User: The target is a DUF3052 domain-containing protein: MSSEKSLPERLQVKPGRSLRLINAPDGFLSILGPLPERSKMATKFDKADVVLFFVKNMEWLKTGLSAATNALAPGGILWVIYPKLTSALRSDVSRDTIWKYAETIGWTGVAMVSVDETWSAFRMKRL

The starting design is a 63-residue minibinder: DDDEDAEAFFEFLLDRLREKGYSFRSEAEEEEALRRFLAAAKKSDNEDLYDEFVRIYREIAGQ

Predicted complex (target, then binder):
């Protein structure tokens, strides 16, 4: 076991930051675990310091990425969370296809984190 | 698992570099670049590994 950090810490959910989940699967809050002190879930209309944007395929990515980027507070962190190629949820969405599509709207990928056996997270950054 | 994620991202970035017509000049340079990249990923908490990759490339192959 090489990682000592909790999943929220690895996703940059730090004390005092707000978190927004978009399209999260049922039970994801259990996977995420306890949030750091003073962090909280942003409401549907609030900008958030960290946005976790789940996509199960390219259609979800293409229809939702722009709105996900608009949910970010200034300096906010966007993760696109997609199925691993080794999981039962494997689809046409992947690190490569996310990268290529995001570039068309002025975003690029800057880091990856494994969420669990099913999901990977790809951190986006505005160009 | 974090090393696996970082290594996969390194390979992805290397493919992007090659698509633009650039590369490290040898397998030894690639191995050293990967070593530095994994060390940076551990220190930086995976905040911006794209910038780390570019810095490493410049240090090893861009001189």
């Amino acid at each position: 076991m090489s990682s000592e950090k909790s999943l929220p810490e690895r996703l940059q959910v730090k004390p005092g930051r707000s978190l927004r989940l978009i399209n999260a699967p049922d039970g994801f809050l259990s996977i995420l675990g306890p949030l750091p002190e003073r962090s909280k879930m942003a409401t549907k209309f609030d900008k958030a310091d960290v946005v976790l944007f789940f996509v199960k395929n390219m259609e979800w990515l293409k229809t939702g990425l722009s709105a996900a980027t608009n949910a970010l507070a200034p300096g906010g962190i966007l993760w696109v969370i997609y199925p691993k190629l080794t999981s039962a949820l494997r689809s046409d969405v992947s690190r490569d296809t996310i990268w290529k599509y995001a570039e068309t709207i002025g975003w690029t990928g800057v880091a990856m984190v494994s969420v669990d056996e099913t999901w990977s997270a790809f951190r986006m950054k505005r160009l | 698992d974090d090393d696996e994620d970082a290594e996969a991202f390194f390979e992805f970035l290397l493919d992007r570099l090659r698509e633009k017509g650039y590369s490290f000049r040898s397998e030894a340079e690639e191995e050293e670049a990967l070593r530095r990249f994994l060390a940076a990923a551990k220190k930086s908490d995976n905040e911006d590994l794209y910038d780390e990759f570019v810095r490493i490339y410049r240090e090893i192959a861009g001189q």

How does it sit?

Reply: All structures and binding outcomes here are computed, not measured. In the binder's first helix, D5 meets target V113 and S114, F9 rests on target V110, A111, M112 and F122, and F12 and R16 lie against target W99. Binder L49 and Y50 pair their backbone with that of target V110, while binder D45, D48 and D51 form salt bridges to target lysines.

User: Each trial starts from the best design so far, the template. What do D1->S and E52->D do?

Reply: Predicted affinity is higher, and both enter the template. Neither position has a steady target contact before or after, so the contacts don't explain the gain.

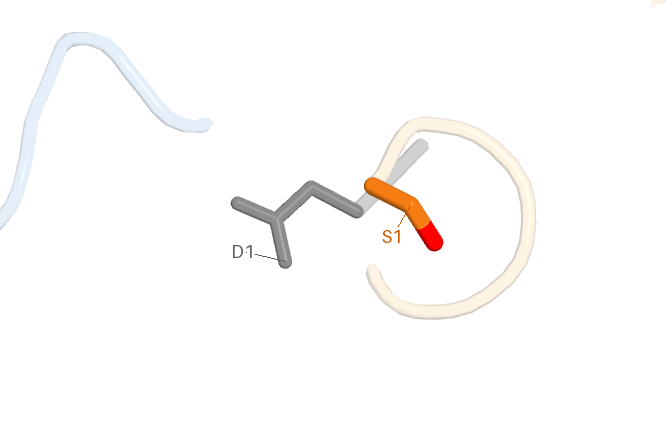
D1->S, with no target residue in range; close-ups show old side chains gray, new ones orange and target residues blue. Throughout, dashed lines are the polar contacts of just the one model drawn; the text counts only contacts that most of the models share.

User: What about D5->Y, F12->Y, N46->L and E47->L?

Reply: Predicted binding is far weaker, with no reliable placement of the binder. Binder D5 hydrogen-bonded to the target S114 backbone, F12 lay against target W99, and N46 and E47 bonded through their backbones to target R123. No single replacement can be blamed.

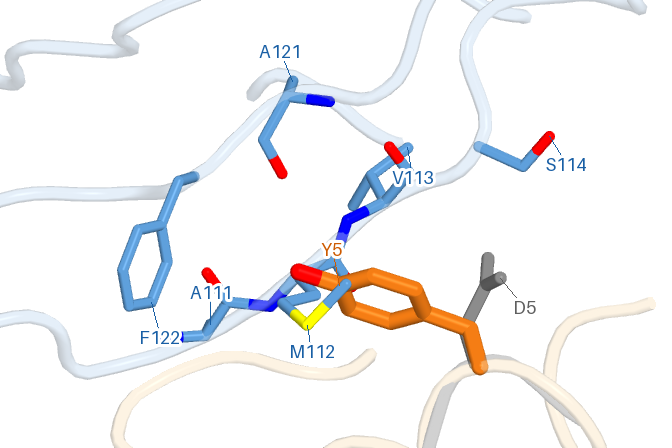
D5->Y, laid onto the earlier pose, near target V113 and S114.

User: R16->G with N46->V?

Reply: The pair is predicted to be very harmful, leaving the pose uncertain. Glycine removes the side chain that bridged to target D96 and covered W99, and may loosen the helix. Branched valine could also strain the loop by target R123.

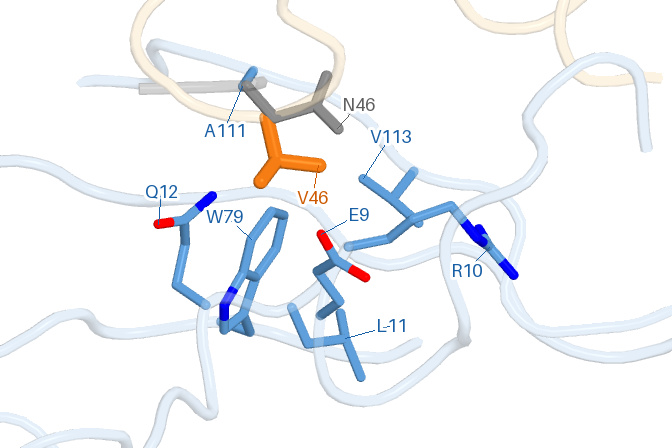
N46->V near target Q12, W79 and V113.

User: F12->L?

Reply: It is predicted to be harmless but no better, so the template keeps F12. Leucine retains target R95 and W99 and trades D96 for F122, while binder F9 gains target W99. Repacking may compensate for the missing ring.

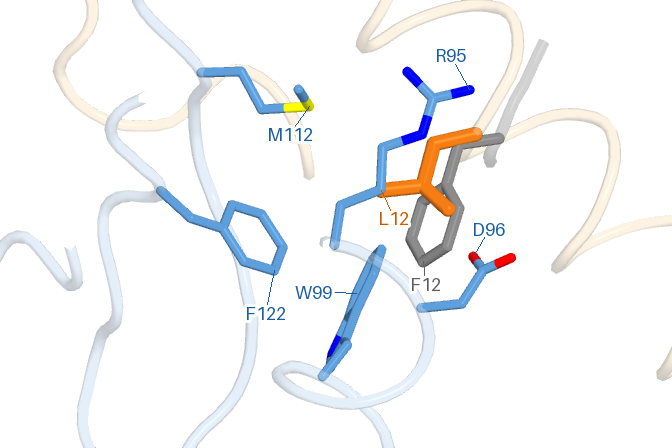
F12->L among target R95, W99 and F122.

User: D51->E?

Reply: Predicted affinity is about the same, and D51 stays. Either acid forms the salt bridge with target K125, so the extra length seems unimportant.

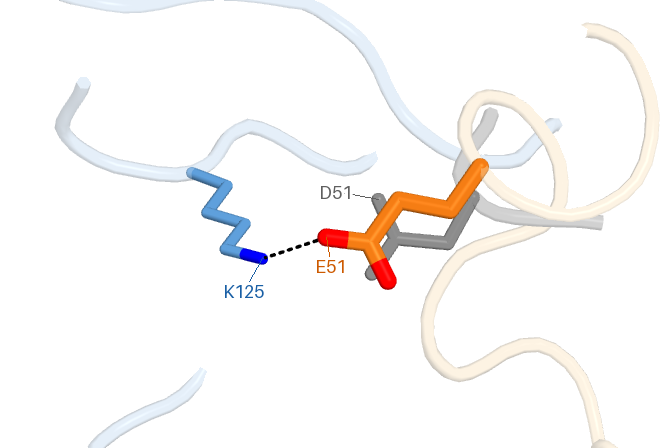
D51->E beside target K125.

User: E47->T?

Reply: This is predicted to improve binding and joins the template. Threonine keeps the backbone hydrogen bond to target R123 and adds packing against target Q12, suggesting that a compact side chain suits this spot. Binder N46 gives up its own bond to target R123.

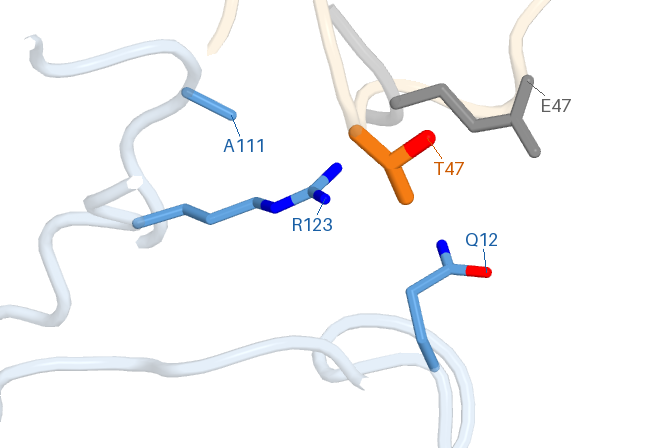
E47->T beside target Q12 and R123.

User: E11->D with Y50->K?

Reply: Predicted affinity is much lower, so the template stands. Binder position 11 has no steady contact either way. Lysine keeps target V110 and hydrogen-bonds to T108, but loses tyrosine's contact with target W99. Binder T47 also lets go of target Q12 and R123, which may add to the cost.

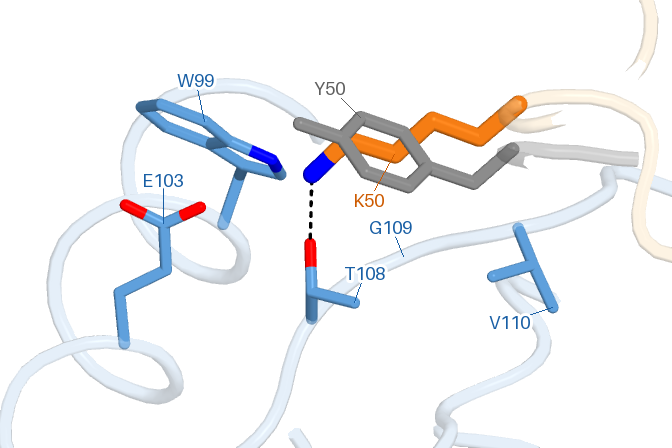
Y50->K near target W99, T108 and V110.

User: D2->E with D48->K?

Reply: They are predicted to impair binding severely, and no dependable pose emerges. Binder D2 paired with target K5, and binder D48 with target K125. Lysine facing lysine is a plausible cause, though the trial doesn't isolate it.

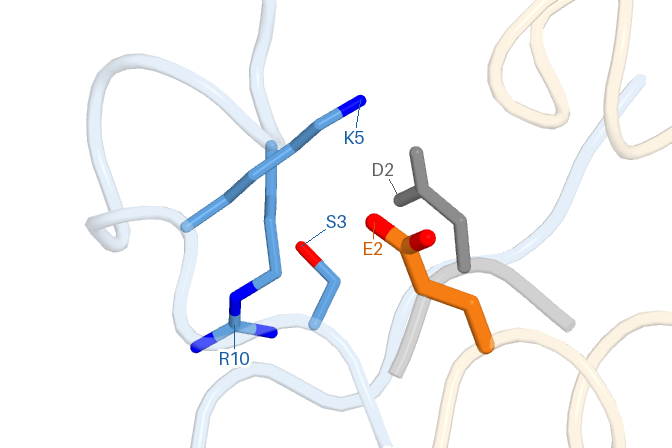
D2->E near target K5 and R10.

User: E11->D, S44->N, L49->I and Y50->K?

Reply: Predicted binding is far stronger, and all four enter the template. Binder positions 11 and 44 remain without steady contacts, and I49 preserves the backbone pairing with target V110. Binder K50 now lies along target W99, T108 and V110 while hydrogen-bonding to T108.

E11->D and Y50->K fared badly on the same template, so S44->N, L49->I or both make the difference. Perhaps they shape the loop so that lysine can use both its hydrocarbon stem and its polar tip.

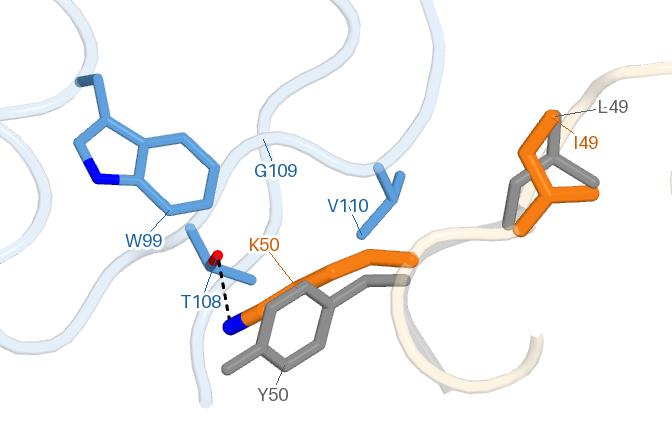
Y50->K and L49->I by target W99, T108 and V110.

User: L13->K?

Reply: It is predicted to be harmful, so L13 stays. Leucine touched target W99, whereas lysine finds no steady partner. Binder K50 also loses target W99 and its hydrogen bond to T108, suggesting that leucine supports a shared hydrophobic patch.

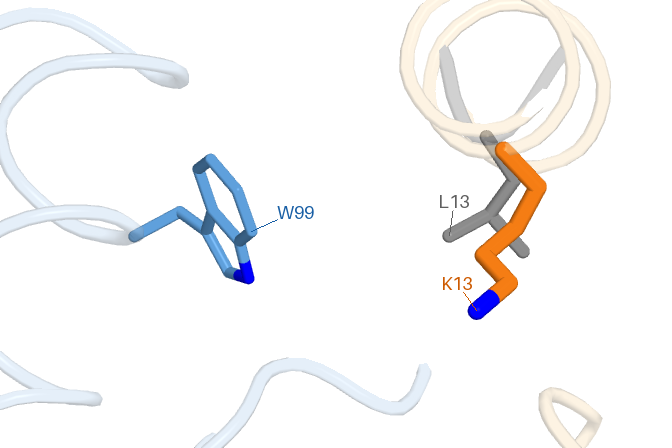
L13->K near target W99.

User: F12->Y, D45->E, N46->W and K50->R?

Reply: Predicted affinity is far lower, with no trustworthy pose. Every side chain grows, possibly crowding binder F12's site by target M112 and F122 or disturbing binder D45's bonds to target K5, Q12 and K14. The effects can't be separated.

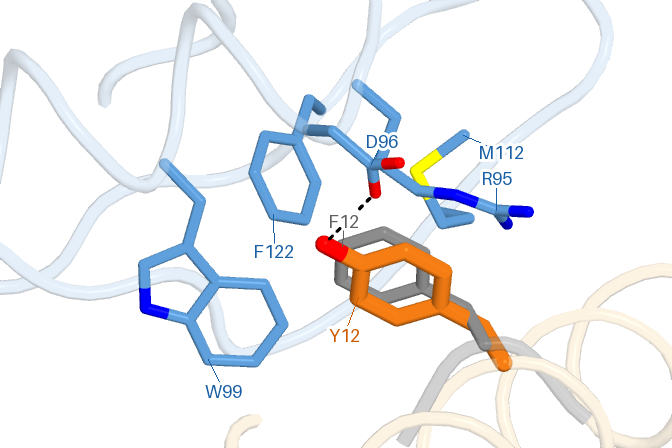
F12->Y among target W99, M112 and F122.

User: D5->R?

Reply: This alone is predicted to impair binding greatly, leaving the placement unresolved. Aspartate paired with target R10 and hydrogen-bonded to the target S114 backbone. Arginine probably forfeits both and brings like charges together.

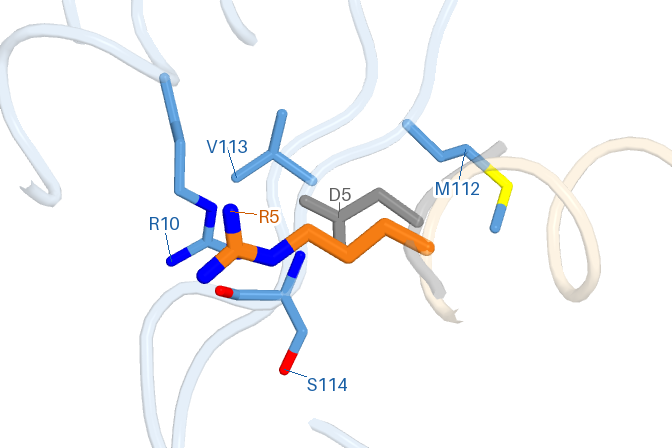
D5->R, laid onto the earlier pose, near target R10 and S114.

User: F12->M?

Reply: Predicted binding is much weaker. Methionine touches the same target residues, R95, W99, M112 and F122, so its contacts don't explain this. Its flexibility may cost more than that of phenylalanine or leucine, although leucine was tried on an earlier template.

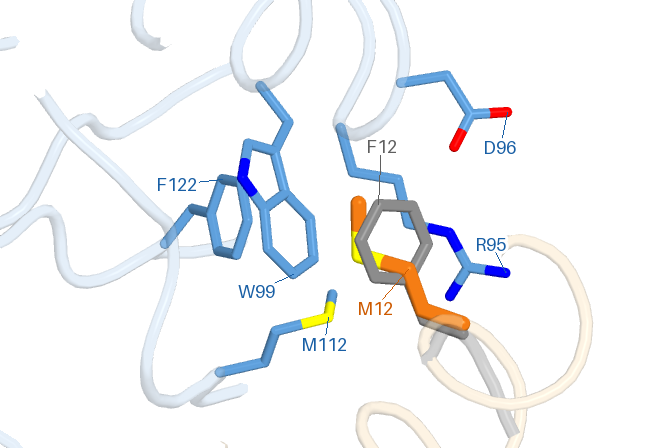
F12->M among target R95, W99, M112 and F122.

User: D5->K, D45->P, I49->L and K50->H?

Reply: The set is predicted to be very harmful, and no convincing complex results. It removes the acids facing target R10, K5 and K14 and alters the segment along target V110. The charge reversal at binder position 5 might suffice, judging from D5->R.

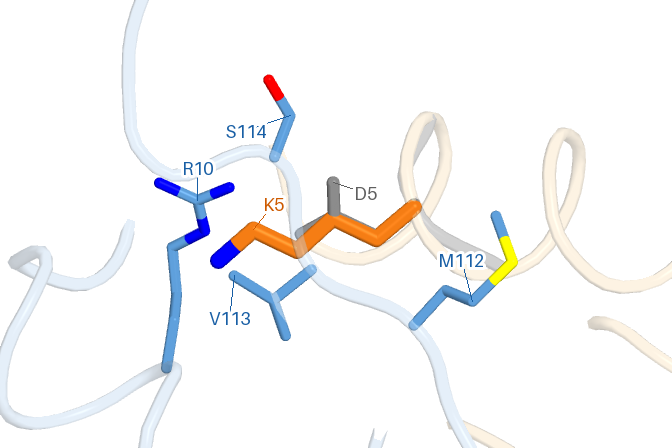
D5->K, laid onto the earlier pose, near target R10 and S114.

User: D2->E, A8->R, D11->Y and K50->P?

Reply: Predicted affinity is much lower. Binder E2 keeps the bridge to target K5, R8 only grazes the target, and Y11 has no steady contact. Proline is the likeliest cause, since it loses target W99, T108 and V110 and restricts the backbone.

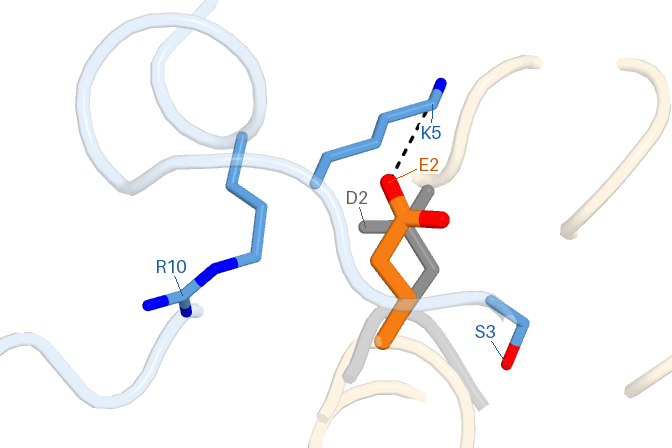
D2->E beside target S3, K5 and R10.

User: T47->L?

Reply: Predicted binding is weaker, so T47 remains. Leucine keeps threonine's contacts and adds packing against target I77 and R123, while binder F12 loses target M112. The cause is unclear, but extra contact evidently needn't help.

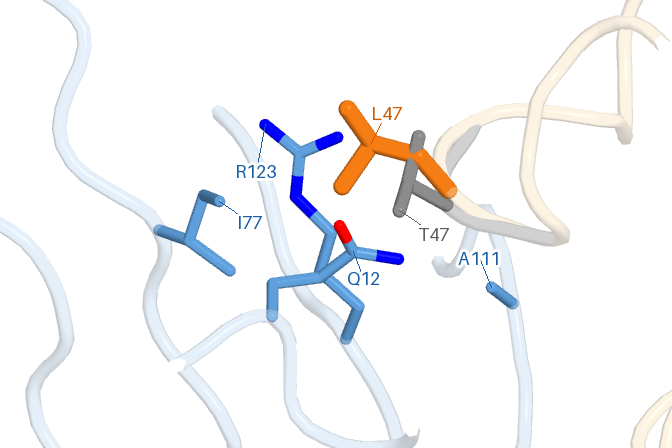
T47->L beside target Q12, I77 and R123.

User: E19->K with K50->A?

Reply: Together they are predicted to impair binding. Binder K19 gains a salt bridge to target D96, but alanine merely brushes target G109 and V110. Losing lysine's reach to target W99 and T108 probably outweighs the new bridge.

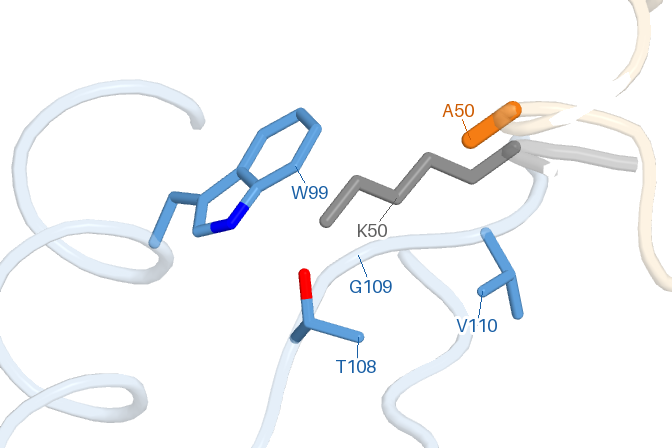
K50->A near target W99, T108 and V110.

User: F9->L with I49->Y?

Reply: Predicted affinity is far lower, and the pose becomes uncertain. Leucine may underfill the ring's site on target V110, A111, M112 and F122, or tyrosine may upset the backbone pairing with target V110.

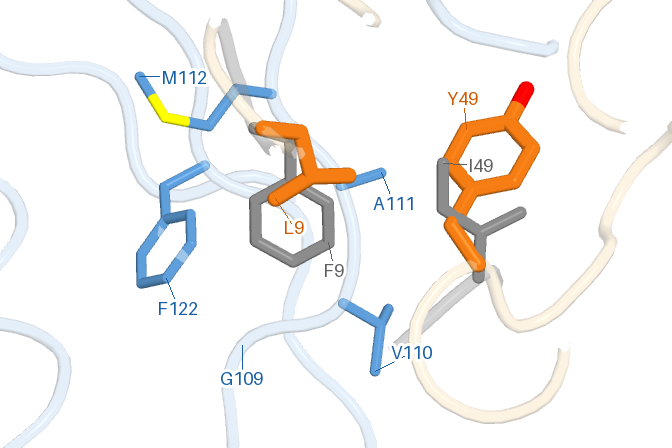
F9->L and I49->Y by target V110, M112 and F122.

User: N46->E?

Reply: It is predicted to be very harmful. Asparagine only skimmed target W79 and A111 through V113, and glutamate has no steady contact. Yet binder F12, L13 and T47 lose contacts with target M112, W99 and R123 respectively, suggesting that this loop residue helps seat the whole binder.

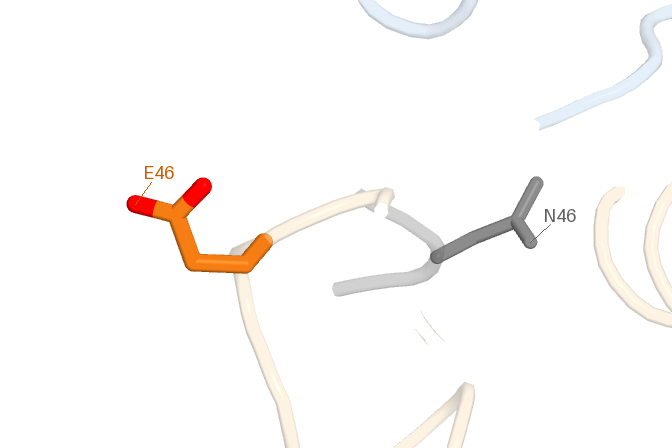
N46->E, with the old binder laid onto the new pose and no target residue in range.

User: Which design is best overall?

Reply: The template carrying D1->S, E11->D, S44->N, E47->T, L49->I, Y50->K and E52->D. Its predicted binding is far stronger than the starting design's, and its interface is confidently modelled.

Its sequence is: SDDEDAEAFFDFLLDRLREKGYSFRSEAEEEEALRRFLAAAKKNDNTDIKDDFVRIYREIAGQ

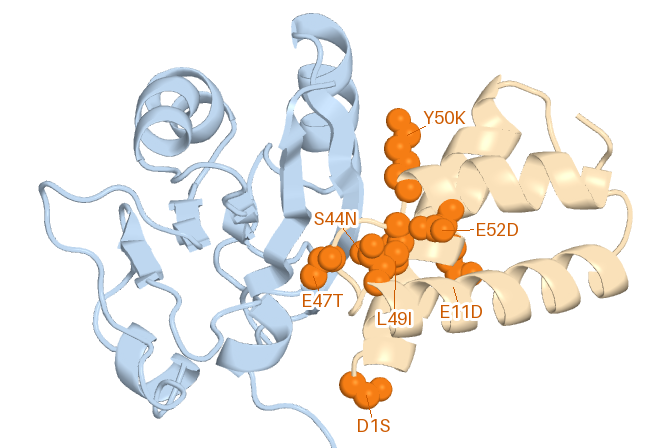
The final complex, with the target pale blue, the binder pale orange and side chains that differ from the start as orange spheres.

User: What does this target want from a binder?

Reply: The predictions favor a hydrophobic center bordered by acids. Binder F9, F12 and L13 cover the patch formed by target W99, V110, M112 and F122, with binder R16 bridging to target D96 alongside. Aspartates at binder positions 2, 5, 45 and 48 meet target K5, R10, K14 and K125.

They also favor asparagine at binder position 46, compact threonine at 47, and backbone pairing between I49 and target V110. Binder K50 reaches target W99 and T108, but is favored only in the design that also has N44 and I49.

They disfavor positive charge at binder positions 5 and 13, methionine at 12, glutamate at 46 and leucine at 47. Combined trials suggest, less firmly, avoiding lysine at 48, a smaller side chain at 9, and alanine or proline at 50.